Mutating a nanobody against a 4-fold beta flower protein

The target, a 4-fold beta flower protein from Pseudomonadota: MRAAFLMIALVTTFAPAYAAQEISLFSSSGEAVAYVAVDDDLTIYLWEGKPVAYLVPINDTEFNVFSFEGTHLGWFVSGLLRDHEGNAACAVKGAISMTNLEGLKGLKELKPLKGLKELTPLRPLFSSTWSQVPCEGLLQQ

The starting nanobody, numbered sequentially like the target: QVQLVETGGGLVQPGGSLRLSCTASGFSSRIVVATWYRQAPGKQRELVAVIFGGDAITNYTDSVRGRFTISRDNTKNMVYLQMNSLKPEDTAVYYCNVYGNKSWGQGTQVTVSS

A model of the two together, with the target as the first chain:
Amino acid sequence: MRAAFLMIALVTTFAPAYAAQEISLFSSSGEAVAYVAVDDDLTIYLWEGKPVAYLVPINDTEFNVFSFEGTHLGWFVSGLLRDHEGNAACAVKGAISMTNLEGLKGLKELKPLKGLKELTPLRPLFSSTWSQVPCEGLLQQ
Amino acid sequence: QVQLVETGGGLVQPGGSLRLSCTASGFSSRIVVATWYRQAPGKQRELVAVIFGGDAITNYTDSVRGRFTISRDNTKNMVYLQMNSLKPEDTAVYYCNVYGNKSWGQGTQVTVSS
Repeated sequence: MRAAFLMIALVTTFAPAYAAQEISLFSSSGEAVAYVAVDDDLTIYLWEGKPVAYLVPINDTEFNVFSFEGTHLGWFVSGLLRDHEGNAACAVKGAISMTNLEGLKGLKELKPLKGLKELTPLRPLFSSTWSQVPCEGLLQQ
Repeated sequence: QVQLVETGGGLVQPGGSLRLSCTASGFSSRIVVATWYRQAPGKQRELVAVIFGGDAITNYTDSVRGRFTISRDNTKNMVYLQMNSLKPEDTAVYYCNVYGNKSWGQGTQVTVSS
């Protein structure tokens, strides 16, 4: 008679993210593609849970955006994430006129160590124009 | 380095209102992100509200949305929570925090009871 050893697999349930502390970022199409995790060192995650960038305060209203490699990606100002041409690539809810229903977020992956930040480039004039680079594309550069 | 002092709690009847205040002080304390948390007896501390990006971005846990309003005054290094239409389930110790700070204040007790 073979003794069956029951292996109890630890089922990691997908715990609800701290919804109030996660600020969704939308593409120009109104699709939620990323979010800012406010209580996680202002980390930007893709919707599937990949950590791609983080915010660094310039002042009480404006932020630089860096990749984990230390590349400057743009600026987060007035609810818009702007590329180096000053055009908007990502928007928070309320900064865009139409947003789609948000899907379930993926599990967060472990953050890499932050690389040495490059010197911040001169800030362009900000426009009312959408970037030709999609939000997810800017965040992954 | 940041010192947090919460005030404004008390005993209130259901349907009542309270305004909580949080003083955030330190040598270089400008409030960039501010949060309110609460902890009911026997429960984990939960985030209630966040204000971010120059007051343009607020978010709330679902149970308080439409009843609570977070605000700040950077000229005074103050964070506020206006609580309206209070319910017994809002009974908790309320704590504030600000970006870059890892220590907690003592909190302020809110009790909603008939």

All structures and binding effects here are computed predictions, not measurements.

1. Q: The starting nanobody is the first parent sequence. Its V33 grazes target V38 and L42, T35 has no steady partner, and N59 touches target A20 and hydrogen-bonds to A19's backbone. How does V33I+T35V+N59S fare?

A: It ranks far worse, with no reliable pose. The shorter serine may miss the target backbone, but the mutations cannot be judged separately.

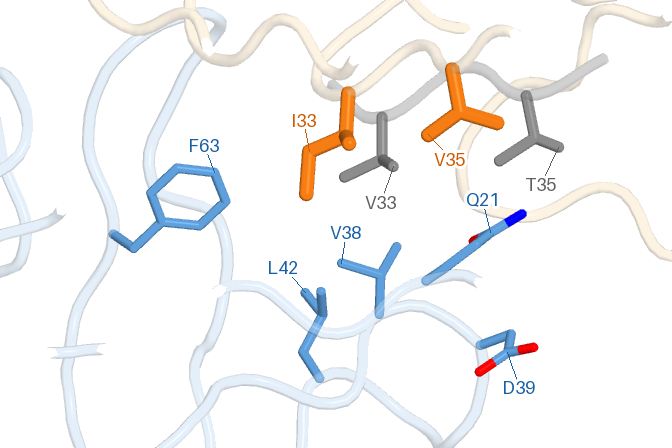
V33I+T35V near target V38, D39 and L42, with old side chains gray, new ones orange and target residues blue. Here and below, any dashes link polar atoms that lie close in one sampled model; the text counts only contacts that most of the models share.

2. Q: Binder R30 forms a salt bridge with target D60, and G54 skims target D60 and T61. What does R30L+G54K do?

A: Computed binding drops sharply, and no dependable complex emerges. Leucine cannot pair with a charge, and lysine may crowd the target loop.

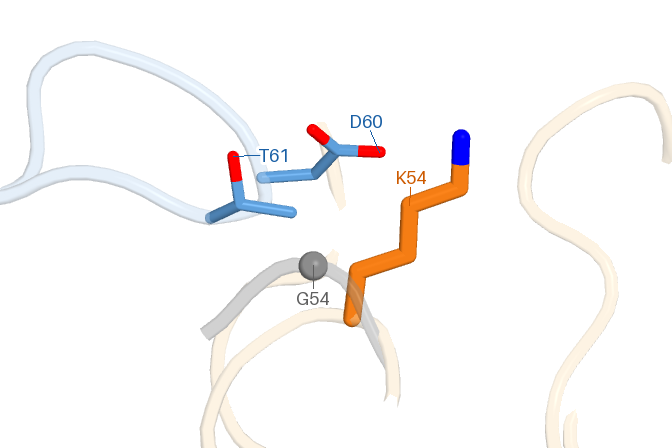
G54K beside target D60 and T61.

3. Q: Binder I57 lies against target I23, F76, G79 and V92, while V33 and G54 make only glancing contact. What follows from V33G+G54N+I57L?

A: The mutant is a much poorer predicted binder and lacks a credible pose. Glycine may loosen the CDR1 loop, and leucine's different branching may fit the hydrophobic patch less well.

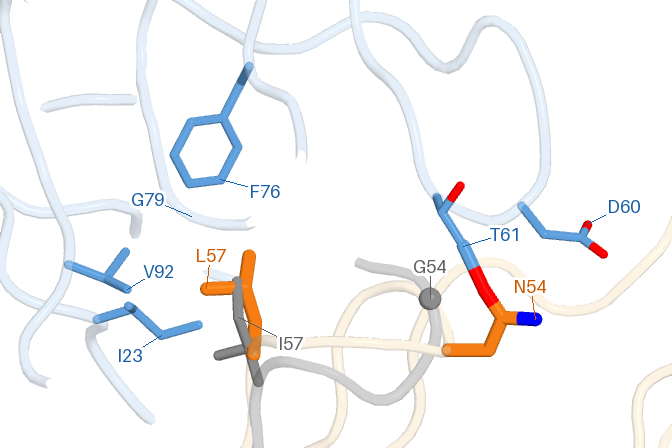
G54N+I57L with target I23, D60, T61 and F76.

4. Q: Binder V32 rests on target P57, D60 and F63, V33 brushes V38 and L42, and N59 bonds to A19's backbone. How does V32S+V33L+N59K compare?

A: It is predicted to bind far worse, and its placement is uncertain. Small, polar serine is probably a weak partner for proline and phenylalanine rings.

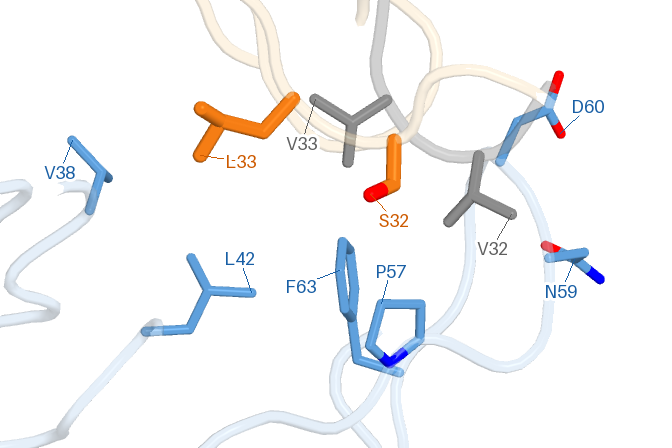
V32S+V33L near target V38, L42, P57 and F63.

5. Q: Binder F52 contacts target I23, L55, F63 and F76, and G54 sits at the edge of D60 and T61. What is the effect of F52I+G54A?

A: The mutant ranks worse. Binder I52 keeps only target I23 and F63, although A54 gains a backbone hydrogen bond with D60 and V33 settles against L42. Thinner hydrophobic coverage may outweigh those gains.

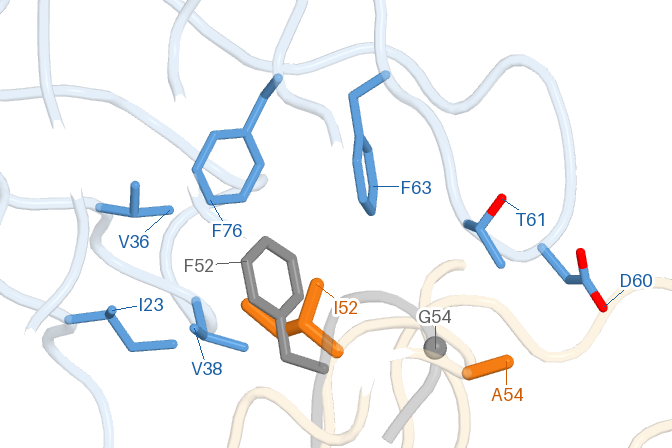
F52I+G54A with target I23, D60, F63 and F76.

6. Q: Binder V32 covers target P57, D60 and F63, and N59 meets A19 and A20. What happens with V32R+N59W?

A: Computed binding goes down steeply, with no trustworthy pose. Both replacements are much larger, so crowding is a plausible cause.

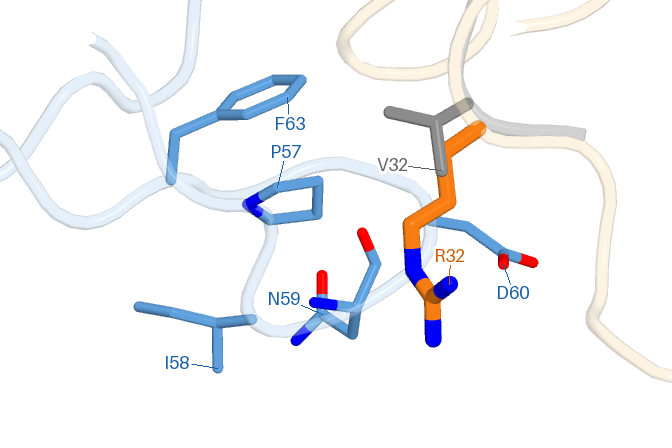
V32R near target P57, D60 and F63.

7. Q: Binder V32 and F52 share target F63, and V33 lightly touches V38 and L42. How does V32F+V33W+F52N rank?

A: It ranks far worse and cannot be docked with confidence. The adjacent aromatic rings may not fit, and asparagine puts a polar group on a hydrophobic surface.

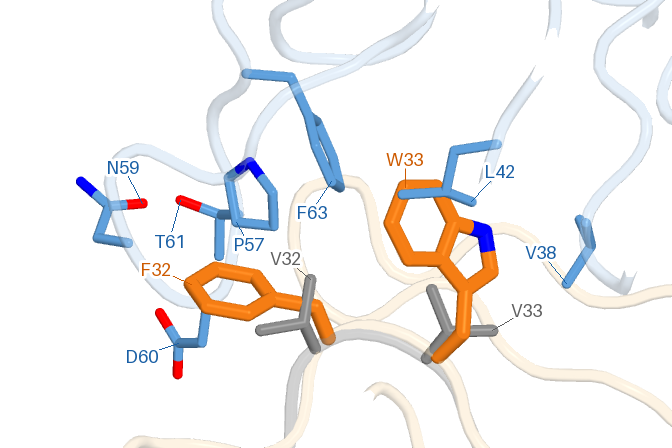
V32F+V33W, overlaid on the parent's pose, near target V38, L42, P57 and F63.

8. Q: Neither binder T35 nor A56 holds a steady target contact. What does T35S+A56L do?

A: It is a better predicted binder and becomes the parent sequence. Binder S35 still has no partner, but L56 reaches target S78. Binder G54 and N59 gain hydrogen bonds to the backbones of target D60 and A20, respectively. Leucine may extend the interface and help seat CDR2, though S35 could contribute indirectly.

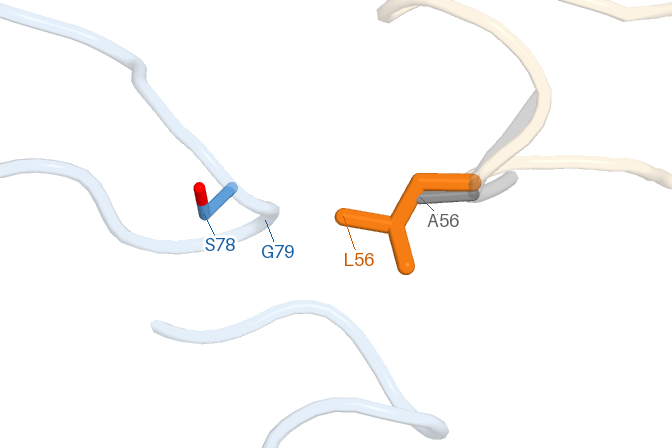
A56L beside target S78 and G79.

9. Q: Binder I57 now touches target I23, F76 and V92, while N59 bonds to the backbones of A20 and E22. How does I57G+N59H fare?

A: The mutant is predicted to bind much worse, without a reliable pose. Glycine leaves no side chain for the hydrophobic patch, and histidine may not reproduce the amide's hydrogen bonds.

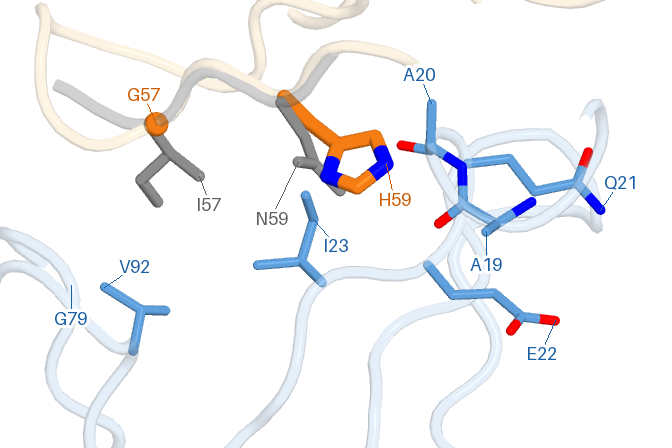
I57G+N59H, overlaid on the parent's pose, with target A20, E22, I23 and V92.

10. Q: Binder R30 leans on target D60, and I57 on I23, F76 and V92. What comes of R30S+I57T?

A: Computed binding falls a long way. Binder S30 keeps target D60, and T57 keeps F76 and V92 but loses I23. Binder Y37 and F52 gain contacts, while V50 leaves target V38, L56 leaves S78, and G54 loses its bond to D60. In this parent, the pair may unsettle CDR2.

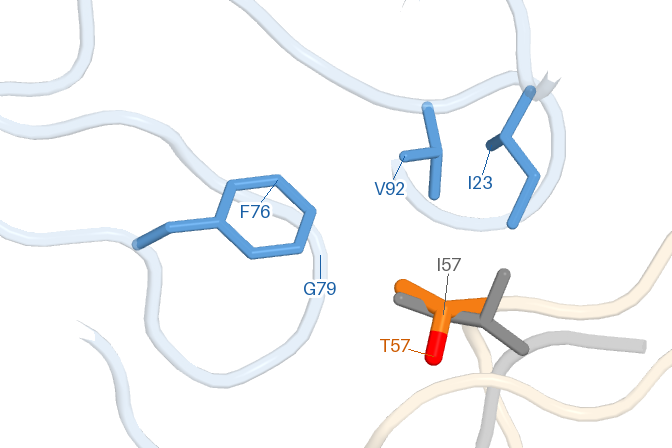
I57T with target I23, F76 and V92.

11. Q: Binder S29 has no lasting contact, V32 meets target P57 and F63, and I57 meets I23, F76 and V92. How does S29G+V32P+I57T compare?

A: It ranks far worse. Binder P32 adds target D60, and I31's backbone bonds to that residue too. However, T57 loses target I23, and the bonds from G54 to target D60 and from N59 to target A20 disappear. Losses in CDR2 may outweigh gains in CDR1.

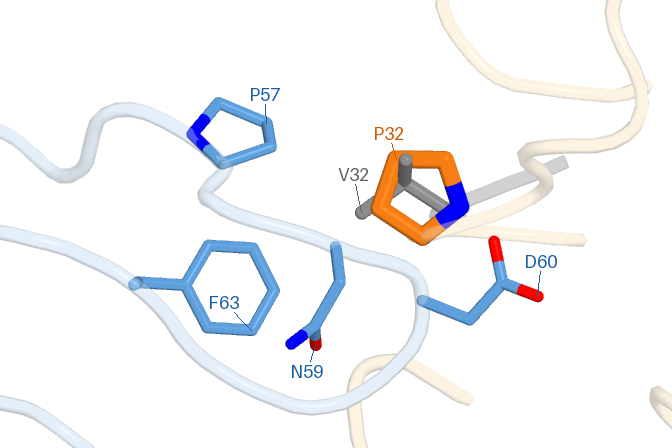
V32P near target P57, D60 and F63.

12. Q: Binder V32 touches target P57 and F63, G54 shares a backbone bond with D60, and Y99 lies against D41, L42 and P57. What does V32D+G54N+Y99F do?

A: It yields a much poorer predicted binder with no settled pose. Aspartate at 32 probably clashes chemically, bringing negative charge to nonpolar rings near the acidic target D60.

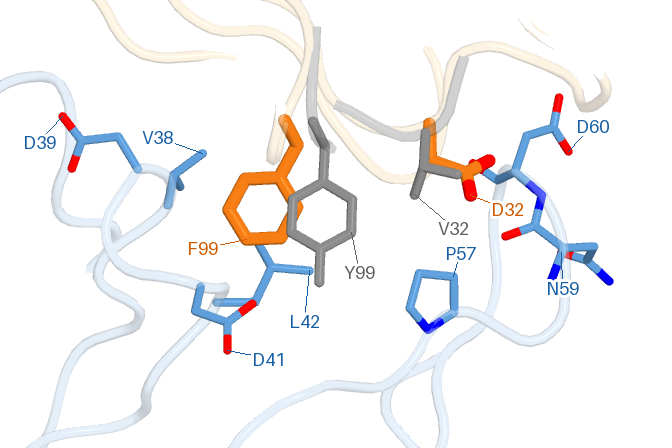
V32D+Y99F, overlaid on the parent's pose, near target D41, L42, P57 and D60.

13. Q: Binder R30 contacts target D60, V32 contacts P57 and F63, and F52 spans I23, V38, F63 and F76. What is the result of R30S+V32P+F52L?

A: Computed binding goes up greatly, and this mutant becomes the parent sequence. Binder S30 touches target N59 and D60, P32 adds D60, I31's backbone bonds to D60, and V33 reaches F63. Binder L52 retains only target I23, and N74 loses its bond to D60. Proline may stiffen CDR1 in a useful shape. Yet R30S and V32P each appeared in a poorer mutant alongside I57T, so the combination seems to matter.

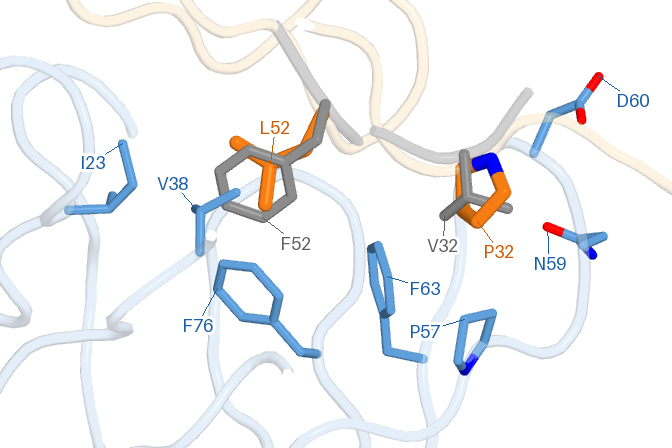
V32P+F52L with target I23, P57, F63 and F76.

14. Q: Binder I31 bonds through its backbone to target D60, L52 touches I23, and I57 touches I23, F76 and V92. How does I31F+L52P+I57G rank?

A: It ranks far worse, and no convincing complex forms. Proline and glycine may distort CDR2 while stripping away its hydrophobic contacts.

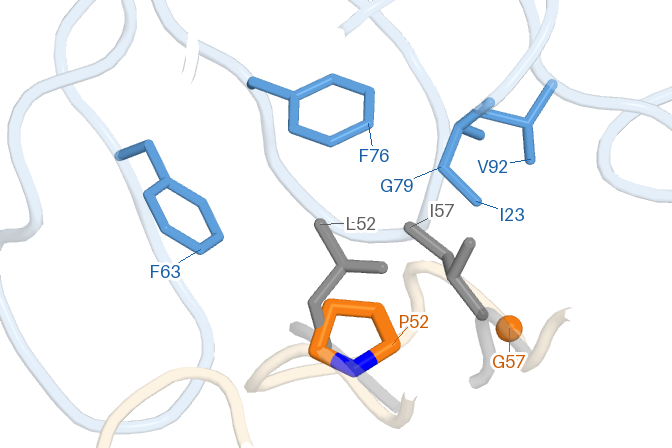
L52P+I57G, overlaid on the parent's pose, near target I23, F76 and V92.

15. Q: Binder G54 shares a backbone bond with target D60, I57 covers I23, F76 and V92, and G100 has no steady partner. What happens with G54D+I57T+G100K?

A: The mutant is predicted to bind better and takes over as the parent sequence. Binder D54 only grazes target T61 and S78, and K100 finds no partner. Binder T57 holds target I23 and F76, and L52 gains V36 and F76, while P32 and V33 shed some contacts. Unlike in its earlier appearances, T57 keeps target I23, perhaps because leucine has replaced phenylalanine at 52. The contacts do not single out a cause for the gain.

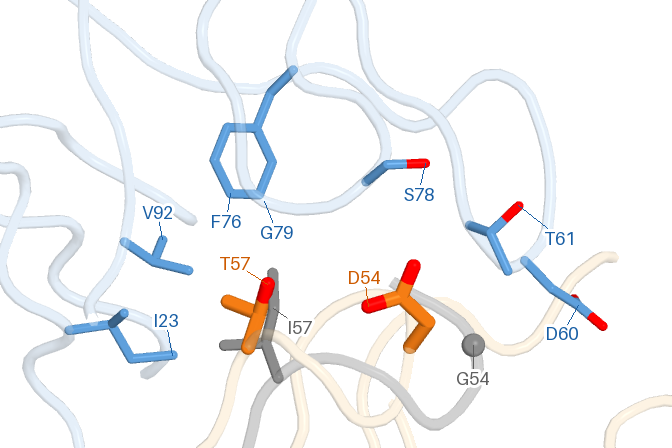
G54D+I57T with target I23, T61, F76 and S78.

16. Q: Binder P32 sits against target P57 and F63, and L56 against S78. What does restoring the starting residues with P32V+L56A do?

A: Computed binding goes down. Binder V32 and A56 keep those partners, V32 adds target D60, and D54 bonds to S78, but L52 loses V36. The contacts explain little; proline's rigidity or leucine's larger surface may be what is missing.

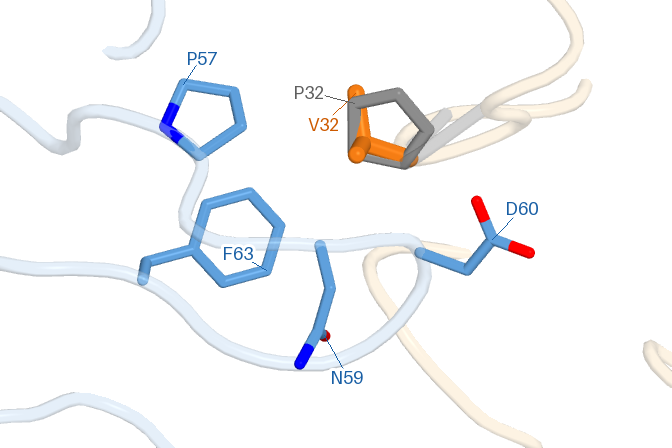
P32V near target P57, D60 and F63.

17. Q: Binder P32 meets target P57 and F63, L52 meets I23, V36, F63 and F76, and Y99 meets L42. How does P32K+L52Y+Y99I fare?

A: It is a far poorer predicted binder whose position remains unresolved. Lysine's charge and tyrosine's hydroxyl probably suit these nonpolar sites badly.

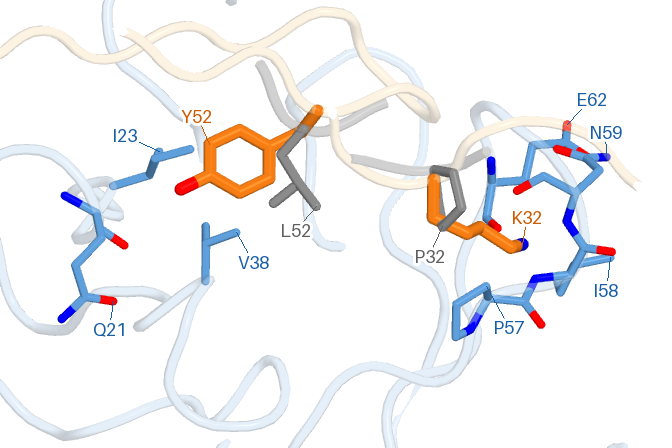
P32K+L52Y, overlaid on the parent's pose, near target I23, V38 and P57.

18. Q: Binder I31 bonds to target D60, D54 skims T61 and S78, and N59 touches A20 and bonds to the backbones of A19 and E22. What follows from I31L+D54E+N59D?

A: The mutant ranks far worse. Binder L31 keeps its bond, E54 bonds to target S78, and Y37 bonds to Q21. But D59 only brushes target E22 and I23, while L47 leaves A20 and L56 leaves S78. Aspartate lacks asparagine's hydrogen-bond donor and may be repelled by target E22, making it the likeliest cause.

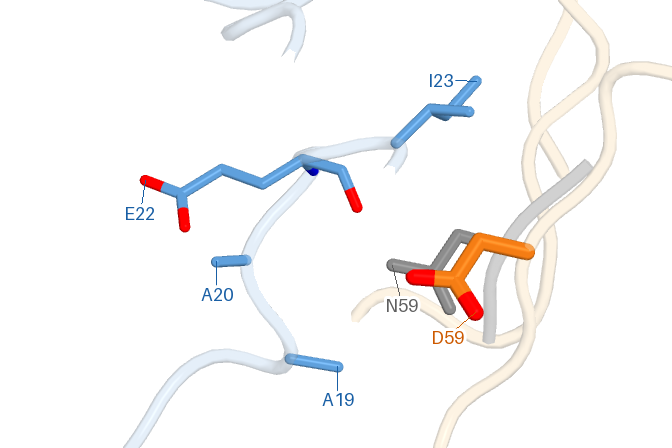
N59D with target A19, A20, E22 and I23.

The best design is mutant 15, which carries R30S+V32P+T35S+F52L+G54D+A56L+I57T+G100K. It has a confidently modelled interface and is predicted to bind far better than the starting nanobody.

Its sequence: QVQLVETGGGLVQPGGSLRLSCTASGFSSSIPVASWYRQAPGKQRELVAVILGDDLTTNYTDSVRGRFTISRDNTKNMVYLQMNSLKPEDTAVYYCNVYKNKSWGQGTQVTVSS

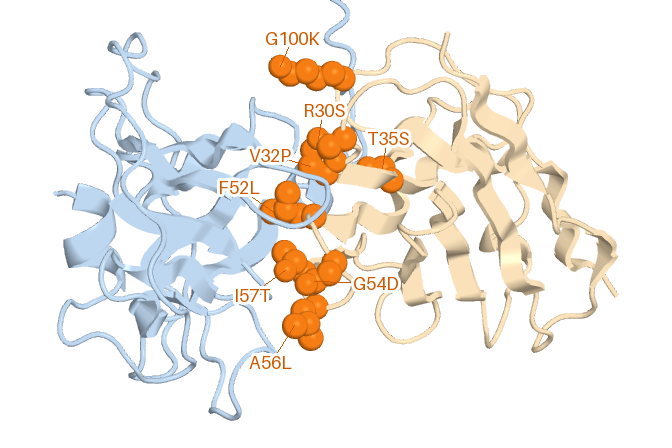
The final complex, with the target pale blue, the binder pale orange and side chains that differ from the start as orange spheres.

The predictions favor compact, largely nonpolar side chains at the center of this interface: binder P32 against target P57 and F63, L52 against I23, V36, F63 and F76, and V33 against V38. Binder position 57 seems to need a branched side chain against target I23 and F76, either isoleucine or, in the final background, threonine. Around these, binder L56 covers target S78, L47 covers A20 and Q21, and Y99 covers L42.

At the polar edges, the predictions favor hydrogen bonds involving the backbone. Binder N59 bonds to the main chain of target A19 and E22, and every mutant replacing it ranks far worse. Target D60 is held by binder I31's backbone, with S30 and N74 alongside, so the starting salt bridge appears dispensable.

The predictions argue against charged or bulky residues at binder 32, polar residues or proline at 52, glycine at 57, and replacing V33 or N59. Because every mutant combines mutations, these preferences are inferences, and each may depend on the neighboring residues.